User: The target is the antitoxin component of a toxin-antitoxin system, a ribbon-helix-helix domain protein from Lachnoanaerobaculum; the sequence shown may be one domain of it.
Target sequence: MNLEGIPKKLHKHVDNLRDQGIYITDEEVKDVYMYCLRKMEVAKVEKPEQYIELLYPDELRHYIIRHGINASTILRKMEESVCA
Starting binder, a 94-residue minibinder: SKKKRKAMKDLKKLMKAKRKFLKDPDKQAAKLARKIKIMAQNVVKNHAKNLSPIQLTLAKQATKAGQIAELVSKIMPASSKKRRKIRKKIFGNQ

This is the structural model for those sequences.
């Protein structure tokens, strides 16, 4: 798994989700991060790294909720864990 | 028939509640996600015979969506008032 380019301070949120059985790909993690960066560029935020650290968990949560209907990936992993 | 009308009414209620929940997930707690999960489970349980395959699939997908939302809301609590204000300033009303 490769989270290159994503600050280490944000990795804990991904690790916590995966440890709890919520499967999210490195590509999805990166997509949410790039979304946050793009929005902060548009808003011309002066210290984007502070706002990313604050807001990234919320945006990650929103992504999972909105796209958790692509549920075969996330729920399939959870179902495998229960049945194993 | 009365059974098919009831099934459609309950499915429409479920889909409306799901859309409302997804519009503003910042405020949503695990309790509301659990309510969506339970509502969807009841539509599947009570109305499977009176829904089309597509309609039943929508209810089953709403069950899975509620399960995921409940779990993630327990792991990652809803945003604080401070974070919501900052998010609105940066991302606008989404």
């Amino acid at each position: 798994m490769n989270l290159e380019g994503i600050p280490k301070k944000l990795h804990k949120h991904v690790d916590n989700l995966r440890d709890q059985g919520i499967y999210i790909t490195d590509e999805e993690v990166k997509d949410v991060y790039m979304y946050c960066l793009r929005k902060m560029e548009v808003a011309k935020v002066e210290k984007p790294e502070q706002y990313i650290e604050l807001l990234y968990p919320d945006e990650l949560r929103h992504y999972i909720i909105r796209h958790g209907i692509n549920a075969s990936t996330i729920l399939r992993k959870m179902e495998e864990s229960v049945c194993a | 028939s009365k059974k098919k009308r009831k099934a459609m009414k309950d499915l429409k209620k479920l889909m409306k509640a799901k859309r409302k929940f997804l519009k503003d997930p910042d405020k949503q707690a695990a309790k509301l996600a659990r309510k969506i999960k339970i509502m969807a489970q009841n539509v599947v349980k009570n109305h499977a015979k009176n829904l089309s395959p597509i309609q039943l699939t929508l209810a089953k997908q709403a069950t899975k969506a509620g399960q995921i939302a409940e779990l993630v809301s327990k792991i990652m609590p809803a945003s604080s008032k401070k974070r919501r204000k900052i998010r609105k300033k940066i991302f606008g009303n989404q």
The structures and effects discussed here all come from computation on the modelled interface; none has been measured by experiment. First round: Leu22Met + Pro25Phe, in helix 1 and the loop after it. How does this variant rank against the start?

Expert: Far below it, by prediction, so the start stays the current lead. In the lead, the binder's Leu22 lies against the target's Ile65 and Arg66. Pro25 touches His62 and Arg66, and its backbone hydrogen-bonds to Arg61. With both mutations, the model can't place either residue reliably. The bulk of Phe25 may disturb the loop, but the pair doesn't show which change matters.

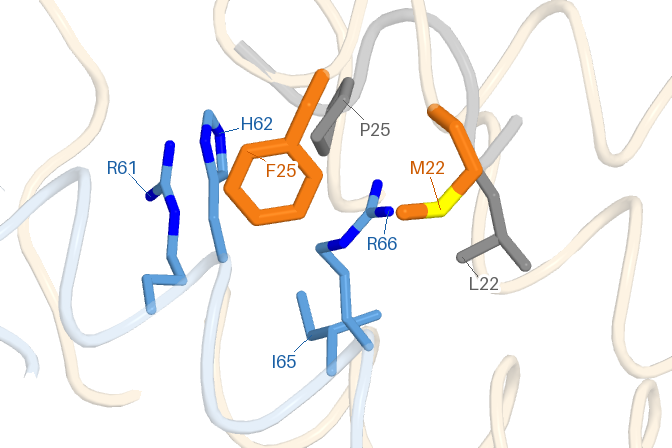
Leu22Met and Pro25Phe, old side chains gray and new ones orange, near target residues Arg61, His62, Ile65 and Arg66 in blue. Each close-up shows one of several predicted models, with close polar atoms joined by dashes; the text goes by what most predictions agree on, which may be fewer bonds.

User: Next round, from the same lead: Lys23Glu + Lys64Met + Ala65Lys, in helices 1 and 3. What happens to binding?

Expert: It probably stays about level, and the lead is unchanged. Binder residue 23 had no steady contact, and Glu23 only grazes the target's Arg66. Lys64 touched Ala71 and Leu75; Met64 meets Met78 and Glu79 instead. Residue 65 stays against Ile69 as either Ala or Lys. Further away, Ile86 loses Tyr51 and Arg87 loses its salt bridge with Glu59. New contacts may simply offset lost ones.

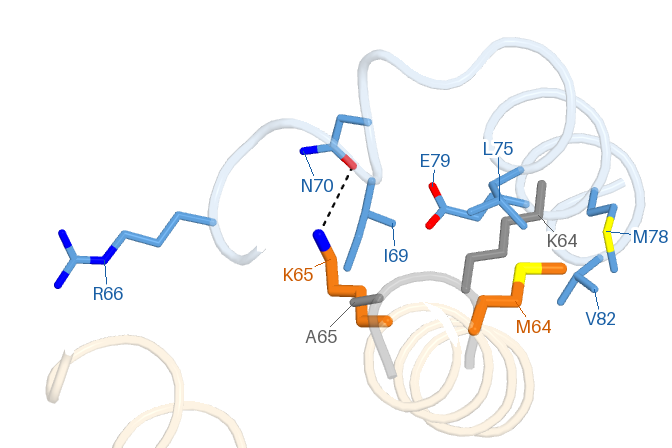
Lys64Met and Ala65Lys beside target residues Arg66, Ile69, Asn70, Leu75, Met78, Glu79 and Val82.

User: Now Pro25Ser + Lys64Leu + Leu71Tyr, again on the starting design. How would you characterise the impact on the bound state?

Expert: The bound state is predicted to be strongly destabilised, and the mutations are dropped. In the lead, Leu71 of helix 3 rests on the target's Ile22, Lys64 on Ala71 and Leu75, and Pro25 on His62 and Arg66. None of the three replacements settles into a dependable position in the model. With no contacts to compare, the cause stays open, and the blame can't be divided among them.

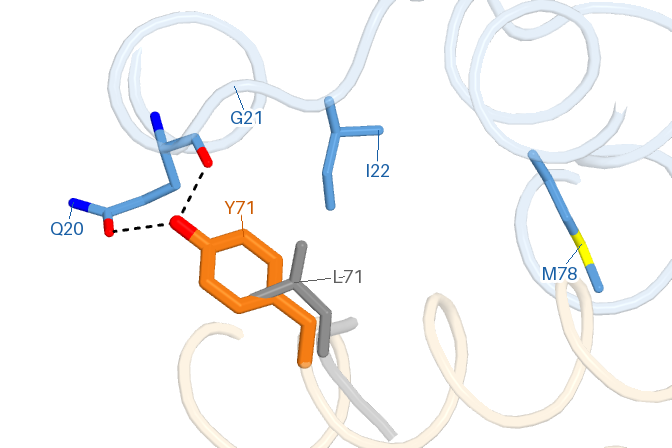
Leu71Tyr beside target residues Gln20, Gly21, Ile22 and Met78.

User: Pro25Leu + Val72Ile + Arg83His, on the same lead. Where does that variant rank?

Expert: About level with the lead, by prediction, so nothing is carried forward. Leu25 keeps the backbone hydrogen bond to the target's Arg61 and the contacts with His62 and Arg66, and adds Ile65. Ile72 keeps all of Val72's neighbours: Ile22, Arg61, Ile64 and Ile65. In helix 4, Arg83 had touched Leu54 and formed a salt bridge with Asp58; His83 keeps only Leu54. Ile86 also loses Tyr51. The similar greasy side chains at 25 and 72 may help make up for those losses.

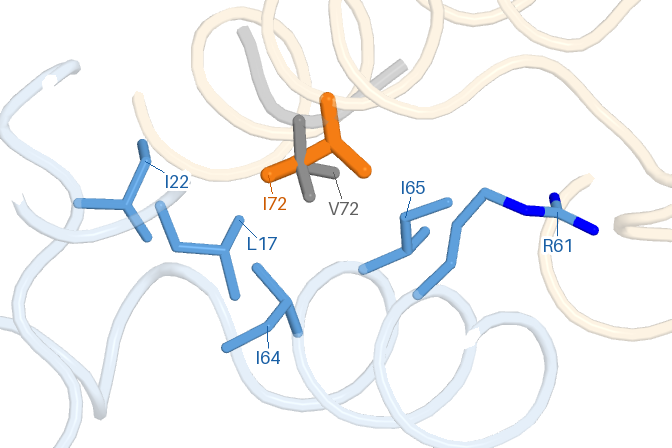
Val72Ile beside target residues Leu17, Ile22, Arg61, Ile64 and Ile65.

User: Asp26Thr + Leu71His, in the first loop and helix 3. What happens to binding?

Expert: It probably deteriorates, and the lead stands. Asp26 hydrogen-bonds to the target's His62, while Leu71 sits on Ile22. Neither Thr26 nor His71 is placed with confidence. Swapping a greasy residue for a more polar one beside Ile22 is a plausible handicap, as is losing the acid near His62, but the two aren't tested separately.

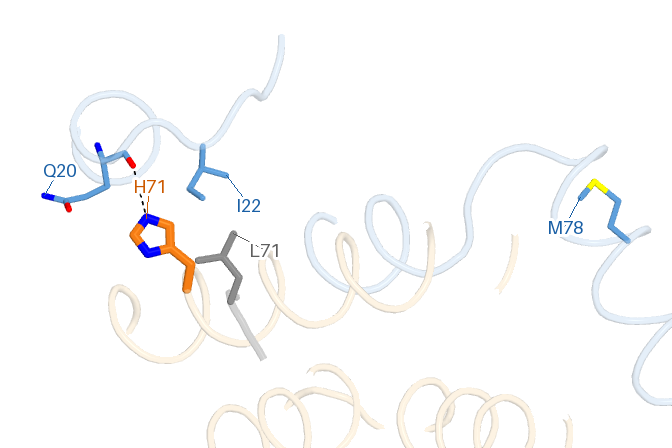
Leu71His beside target residues Gln20, Ile22 and Met78.

User: Ala65Val + Arg87Met, in helices 3 and 4. What does the pair do to the bound state?

Expert: It is predicted to destabilise it severely, so the starting design is still the lead. Ala65 touches the target's Ile69; Arg87 lies along Leu55 and forms a salt bridge with Glu59. In the variant, neither new side chain has a trustworthy position. Methionine can't replace arginine's charge opposite Glu59, which may contribute. Added size at 65 is a weaker explanation, since the larger Lys65 appeared in a set that came out level.

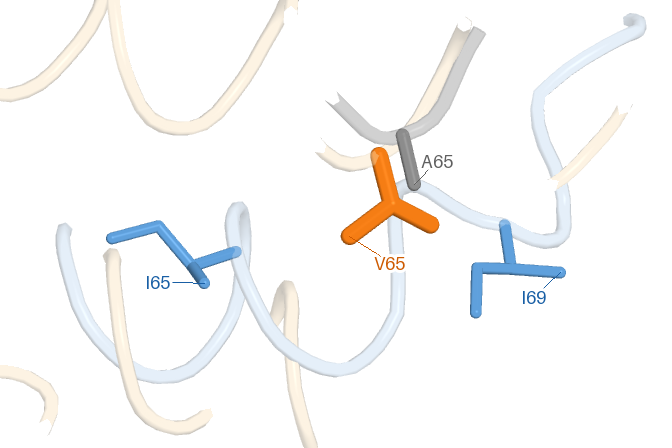
Ala65Val, with the variant laid onto the earlier design's pose, beside target residues Ile65 and Ile69.

User: Ser73Asn + Gln94Arg, in helix 3 and at the binder's last residue. How does it rank?

Expert: Roughly equal to the lead, according to the model, and it isn't adopted. Asn73 keeps the hydrogen bond that Ser73 makes to the target's Arg61. Gln94 gives up a hydrogen bond to Tyr35, and Arg94 only brushes Lys39, where like charges offer little attraction. Elsewhere, Asp26 gains a salt bridge with Arg61 while Ile86 loses Tyr51, so the gains and losses may roughly cancel.

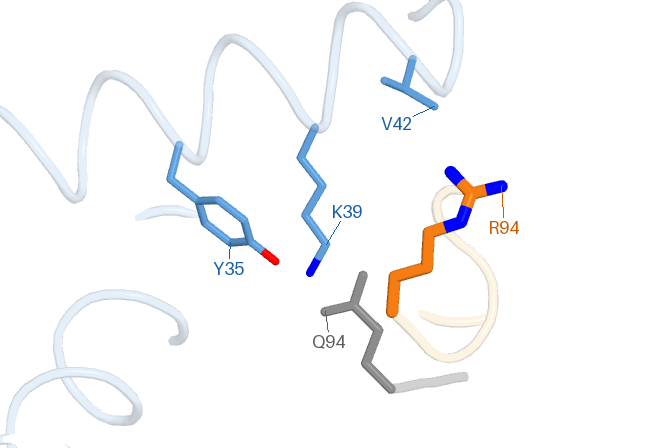
Gln94Arg beside target residues Tyr35, Lys39 and Val42.

User: Leu71Lys + Ser79Pro, in helix 3 and the loop before helix 4. What happens to binding?

Expert: Binding probably improves, and this becomes the current lead. Lys71 still touches the target's Ile22, as Leu71 did, and adds contact with Gln20 and a hydrogen bond to that residue's backbone. Lysine's long chain and charged end may suit this mixed surface. Pro79 exchanges Ser79's hydrogen bond to Asp58 for simple contact. Leu11 and Lys12 also reach Val82, and Met15 reaches Glu79, though Gln28 loses its backbone bond to Arg61. The two mutations came together, so neither earns the credit alone.

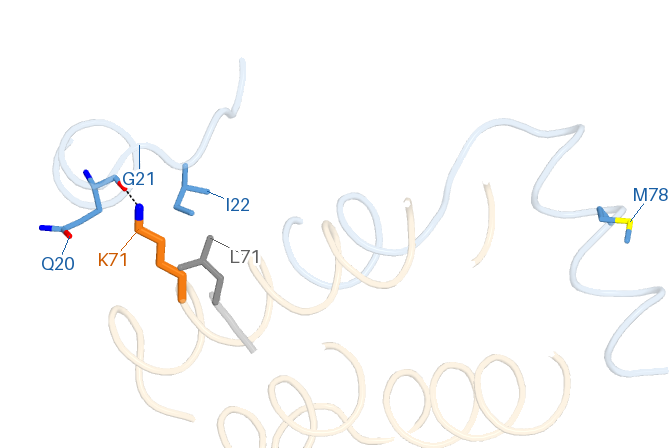
Leu71Lys beside target residues Gln20, Gly21, Ile22 and Met78.

User: On that new lead, Ala17Val + Lys18Met in helix 1. How would you characterise the effect on the bound state?

Expert: The bound state is predicted to be essentially unaltered, and the lead remains. Residue 17 has no steady target contact before or after. Lys18 had touched Ile69, hydrogen-bonded to its backbone and paired with Glu79. Met18 gives that up for the greasy surface of Ile74, Leu75 and Met78, and Met15 joins it on Leu75 and Met78. Polar bonds are exchanged for nonpolar contact, which could explain the even result.

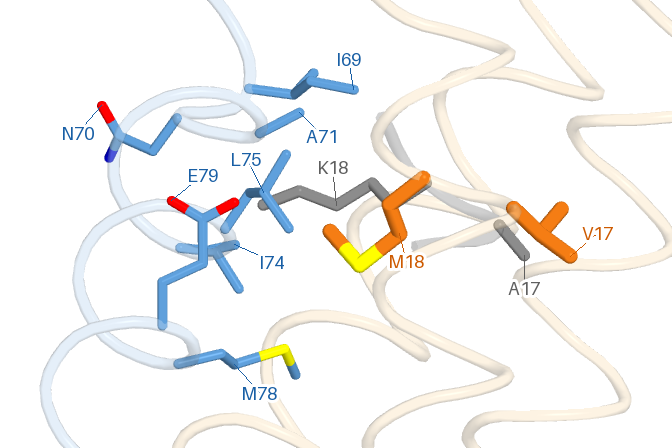
Ala17Val and Lys18Met beside target residues Ile69, Asn70, Ala71, Ile74, Leu75, Met78 and Glu79.

User: Lys18Met + Ile54Lys + Met76Phe, also on the current lead. Where does it rank?

Expert: Above the lead, by prediction, and it takes over as the current lead. Met18 makes the same move to Ile74, Leu75 and Met78. Phe76, in the loop after helix 3, keeps Met76's contacts with the target's Leu17, Pro57, Leu60 and Arg61 and its backbone hydrogen bond to Arg61, and adds His13. Lys54 leaves Met78 and only grazes Lys77. The broad aromatic ring at 76 may help fill this pocket, but no round isolates it from the other two mutations.

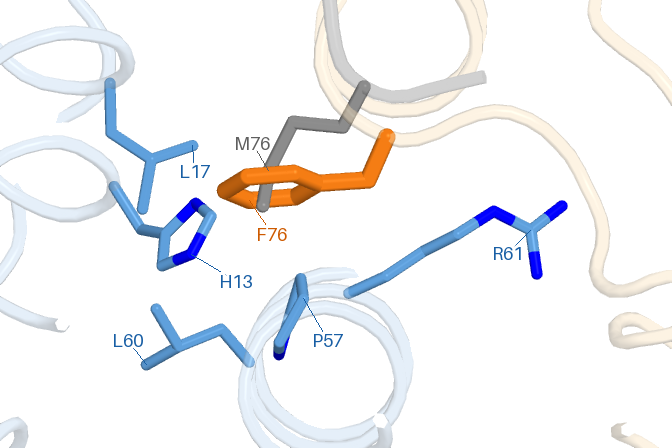
Met76Phe beside target residues His13, Leu17, Pro57, Leu60 and Arg61.

User: From there, Ile90Met + Gln94Phe, near the end of the binder. What happens to binding?

Expert: Binding probably deteriorates, and both mutations are discarded. Ile90 touches the target's Lys39, Met40, Val45 and Tyr51; Met90 keeps only Val45 and Tyr51. Phe94 gains Lys39, where Gln94 had little more than a brush with His62. Nearby, Arg87 loses a hydrogen bond to His62 and Arg83 loses Leu55. The thinner contact around residue 90 may outweigh what Phe94 adds.

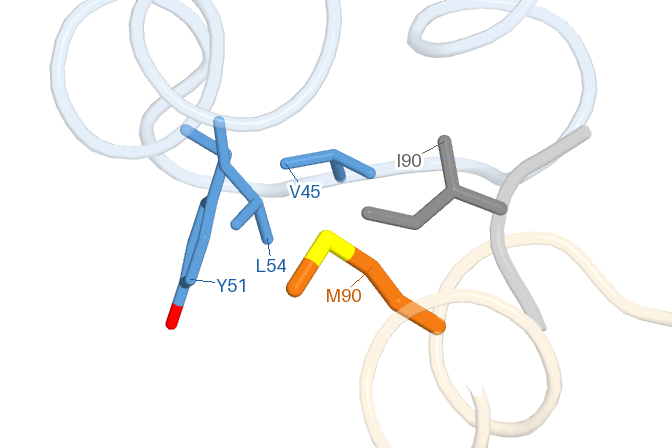
Ile90Met, with the old binder laid onto the new pose, beside target residues Val45, Tyr51 and Leu54.

User: Gln28Leu + Arg83Gln, in the first loop and helix 4. What is the impact on the bound state?

Expert: It is destabilised, according to the prediction, so the lead doesn't change. Gln28's backbone had hydrogen-bonded to the target's Arg61; Leu28 makes no steady contact. Arg83 touched Leu54 and Leu55 and held a salt bridge with Asp58, whereas Gln83 keeps only Leu54. Losing that charge pair is a likely cost, though not a decisive one on its own: His83 also lost it, in a set that came out level.

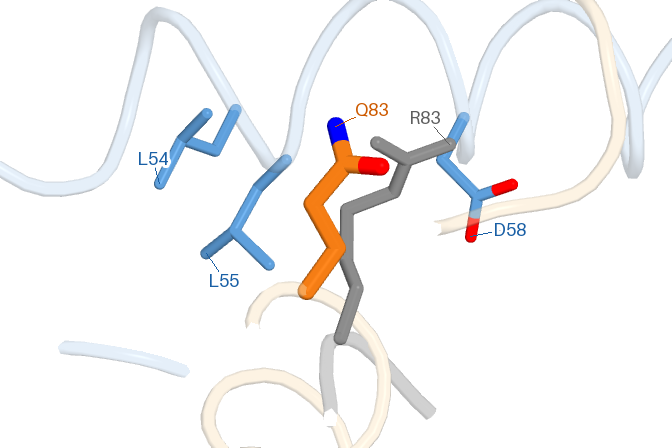
Arg83Gln beside target residues Leu54, Leu55 and Asp58.

User: Ala69Arg + Val72Lys + Ile75Pro, all in helix 3. How does this one rank?

Expert: Far below the lead, by prediction, and none is kept. Val72 lies against the target's Arg61, Ile64 and Ile65, and Ile75 against Asn16, Leu17 and Gln20; Ala69 makes only slight contact with Ile69. The model can't position any of the three new residues dependably. Proline tends to break helices, and Lys72 would put a positive charge near Arg61, so either could do harm. The set doesn't separate them.

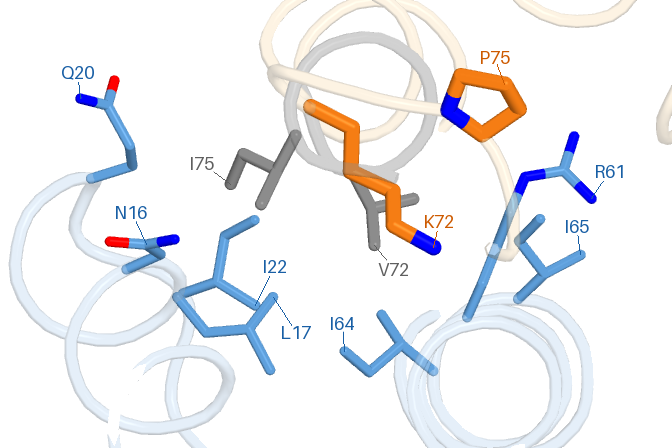
Val72Lys and Ile75Pro, with the variant laid onto the earlier design's pose, beside target residues Asn16, Leu17, Gln20, Ile22, Arg61, Ile64 and Ile65.

User: Lys71Leu + Ile86Val, in helices 3 and 4. What happens to binding?

Expert: Binding is expected to worsen, and the lead keeps Lys71 and Ile86. Leu71 touches the target's Gln20 and Ile22 but can't make Lys71's hydrogen bond to the backbone of Gln20. Val86 still meets Tyr51, with a slightly smaller side chain. The lost hydrogen bond is the clearer change, though the paired mutation leaves some doubt.

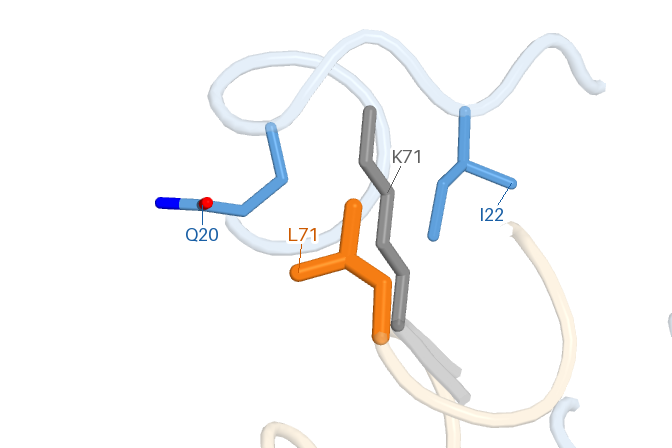
Lys71Leu beside target residues Gln20 and Ile22.

User: Lys12Leu + Ala29Pro, in helix 1 and at the start of the second helix. How would you characterise the effect?

Expert: The bound state is predicted to be stabilised, and this variant becomes the current lead. Lys12 had only a marginal touch on the target's Val82; Leu12 rests firmly against it, a better match of greasy with greasy. Pro29 comes just within reach of Arg61, where Ala29 had no steady contact. Leu22 also gains Arg66, and Pro25 trades Ile65 for His62. Leu12 has the clearer contact gain, but Pro29's share is unknown.

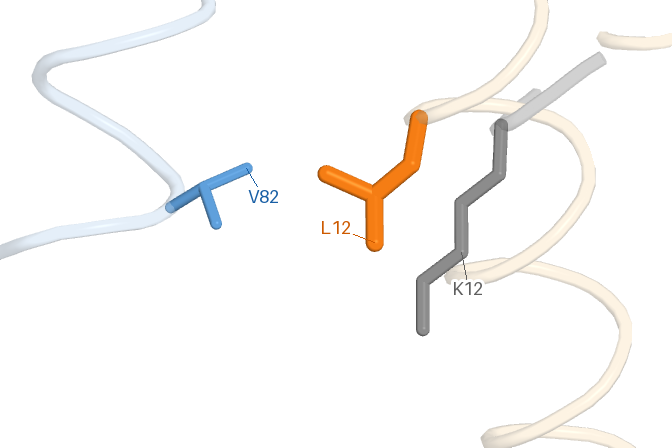
Lys12Leu beside target residue Val82.

User: Phe76Gln + Arg83Lys, on that lead. Where does it rank?

Expert: Below the lead, by prediction, so Phe76 and Arg83 stay. Gln76 keeps the target's Pro57 and Arg61 and the backbone hydrogen bond to Arg61, and gains a hydrogen bond to Asp58, but it loses His13, Leu17 and Leu60. Lys83 retains Leu54 and the salt bridge with Asp58 but leaves Leu55. A polar side chain at 76 probably suits this largely nonpolar pocket less well, even with an extra hydrogen bond.

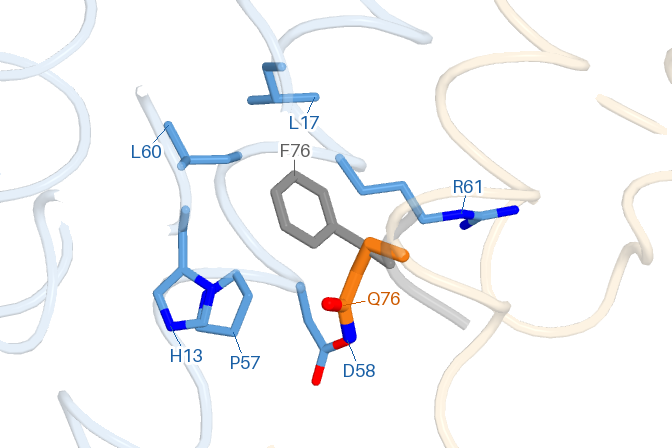
Phe76Gln beside target residues His13, Leu17, Pro57, Asp58, Leu60 and Arg61.

User: Leu14Arg + Ser73Asp, in helices 1 and 3. What happens to binding?

Expert: Binding probably deteriorates sharply, and the lead is unchanged. Leu14 had grazed the target's Met78, and Ser73 had lightly touched Arg61 and Ile65; neither replacement makes steady contact. Met15 also loses Leu75, Met78 and Glu79, while Leu12 picks up Met78 and Glu79. An acid near Arg61 might look attractive, yet no salt bridge forms in the model. The contacts at the mutated positions are too slight to explain so large a drop.

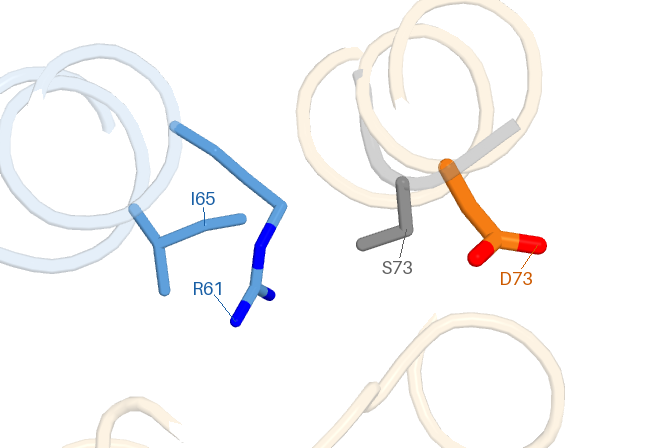
Ser73Asp beside target residues Arg61 and Ile65.

User: That was the last round. Which design is the overall best?

Expert: The one from the Lys12Leu + Ala29Pro round, predicted to be far better than the start. It carries Lys12Leu, Lys18Met, Ala29Pro, Ile54Lys, Leu71Lys, Met76Phe and Ser79Pro.
Final binder: SKKKRKAMKDLLKLMKAMRKFLKDPDKQPAKLARKIKIMAQNVVKNHAKNLSPKQLTLAKQATKAGQIAEKVSKIFPAPSKKRRKIRKKIFGNQ

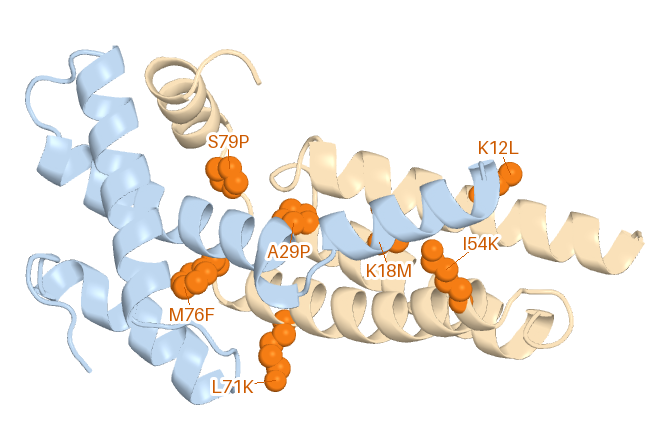
The whole final complex, target pale blue and binder pale orange, with the side chains that differ from the start as orange spheres.

User: So what does this target want from a binder?

Expert: The predictions favor a greasy face on helix 1. Leu11, Leu12, Met15 and Met18 cover the target's Ile74, Leu75, Met78 and Val82. Met18 came out level in one set and was part of an improvement in another, so its own value is uncertain.

In helix 3, position 72 suits a branched, nonpolar side chain: Val and Ile look interchangeable against Ile22, Ile64 and Ile65. Position 71 favors Lys, which combines contact at Ile22 with a hydrogen bond to the backbone of Gln20. Sets with Tyr, His or Leu there did worse, though always alongside other mutations. At 76, a large aromatic such as Phe suits the pocket of His13, Leu17, Pro57 and Leu60 better than polar Gln seems to.

Helix 4 needs positive charge at 83 and 87, facing Asp58 and Glu59, and nonpolar bulk at 86 and 90 for Tyr51 and its neighbours. Arg83 is the best supported choice, although His83 was tolerated in one set. In the first loop, Pro25 and Asp26 hold Arg61 and His62; Leu25 also appears acceptable.

What to avoid is less certain, because every mutation was tested in company. The sets to be wary of placed Phe or Ser at 25, Met at 87, Pro at 75, or new charges at 14, 69, 72 and 73. Contact counts for much here, but it doesn't explain every drop.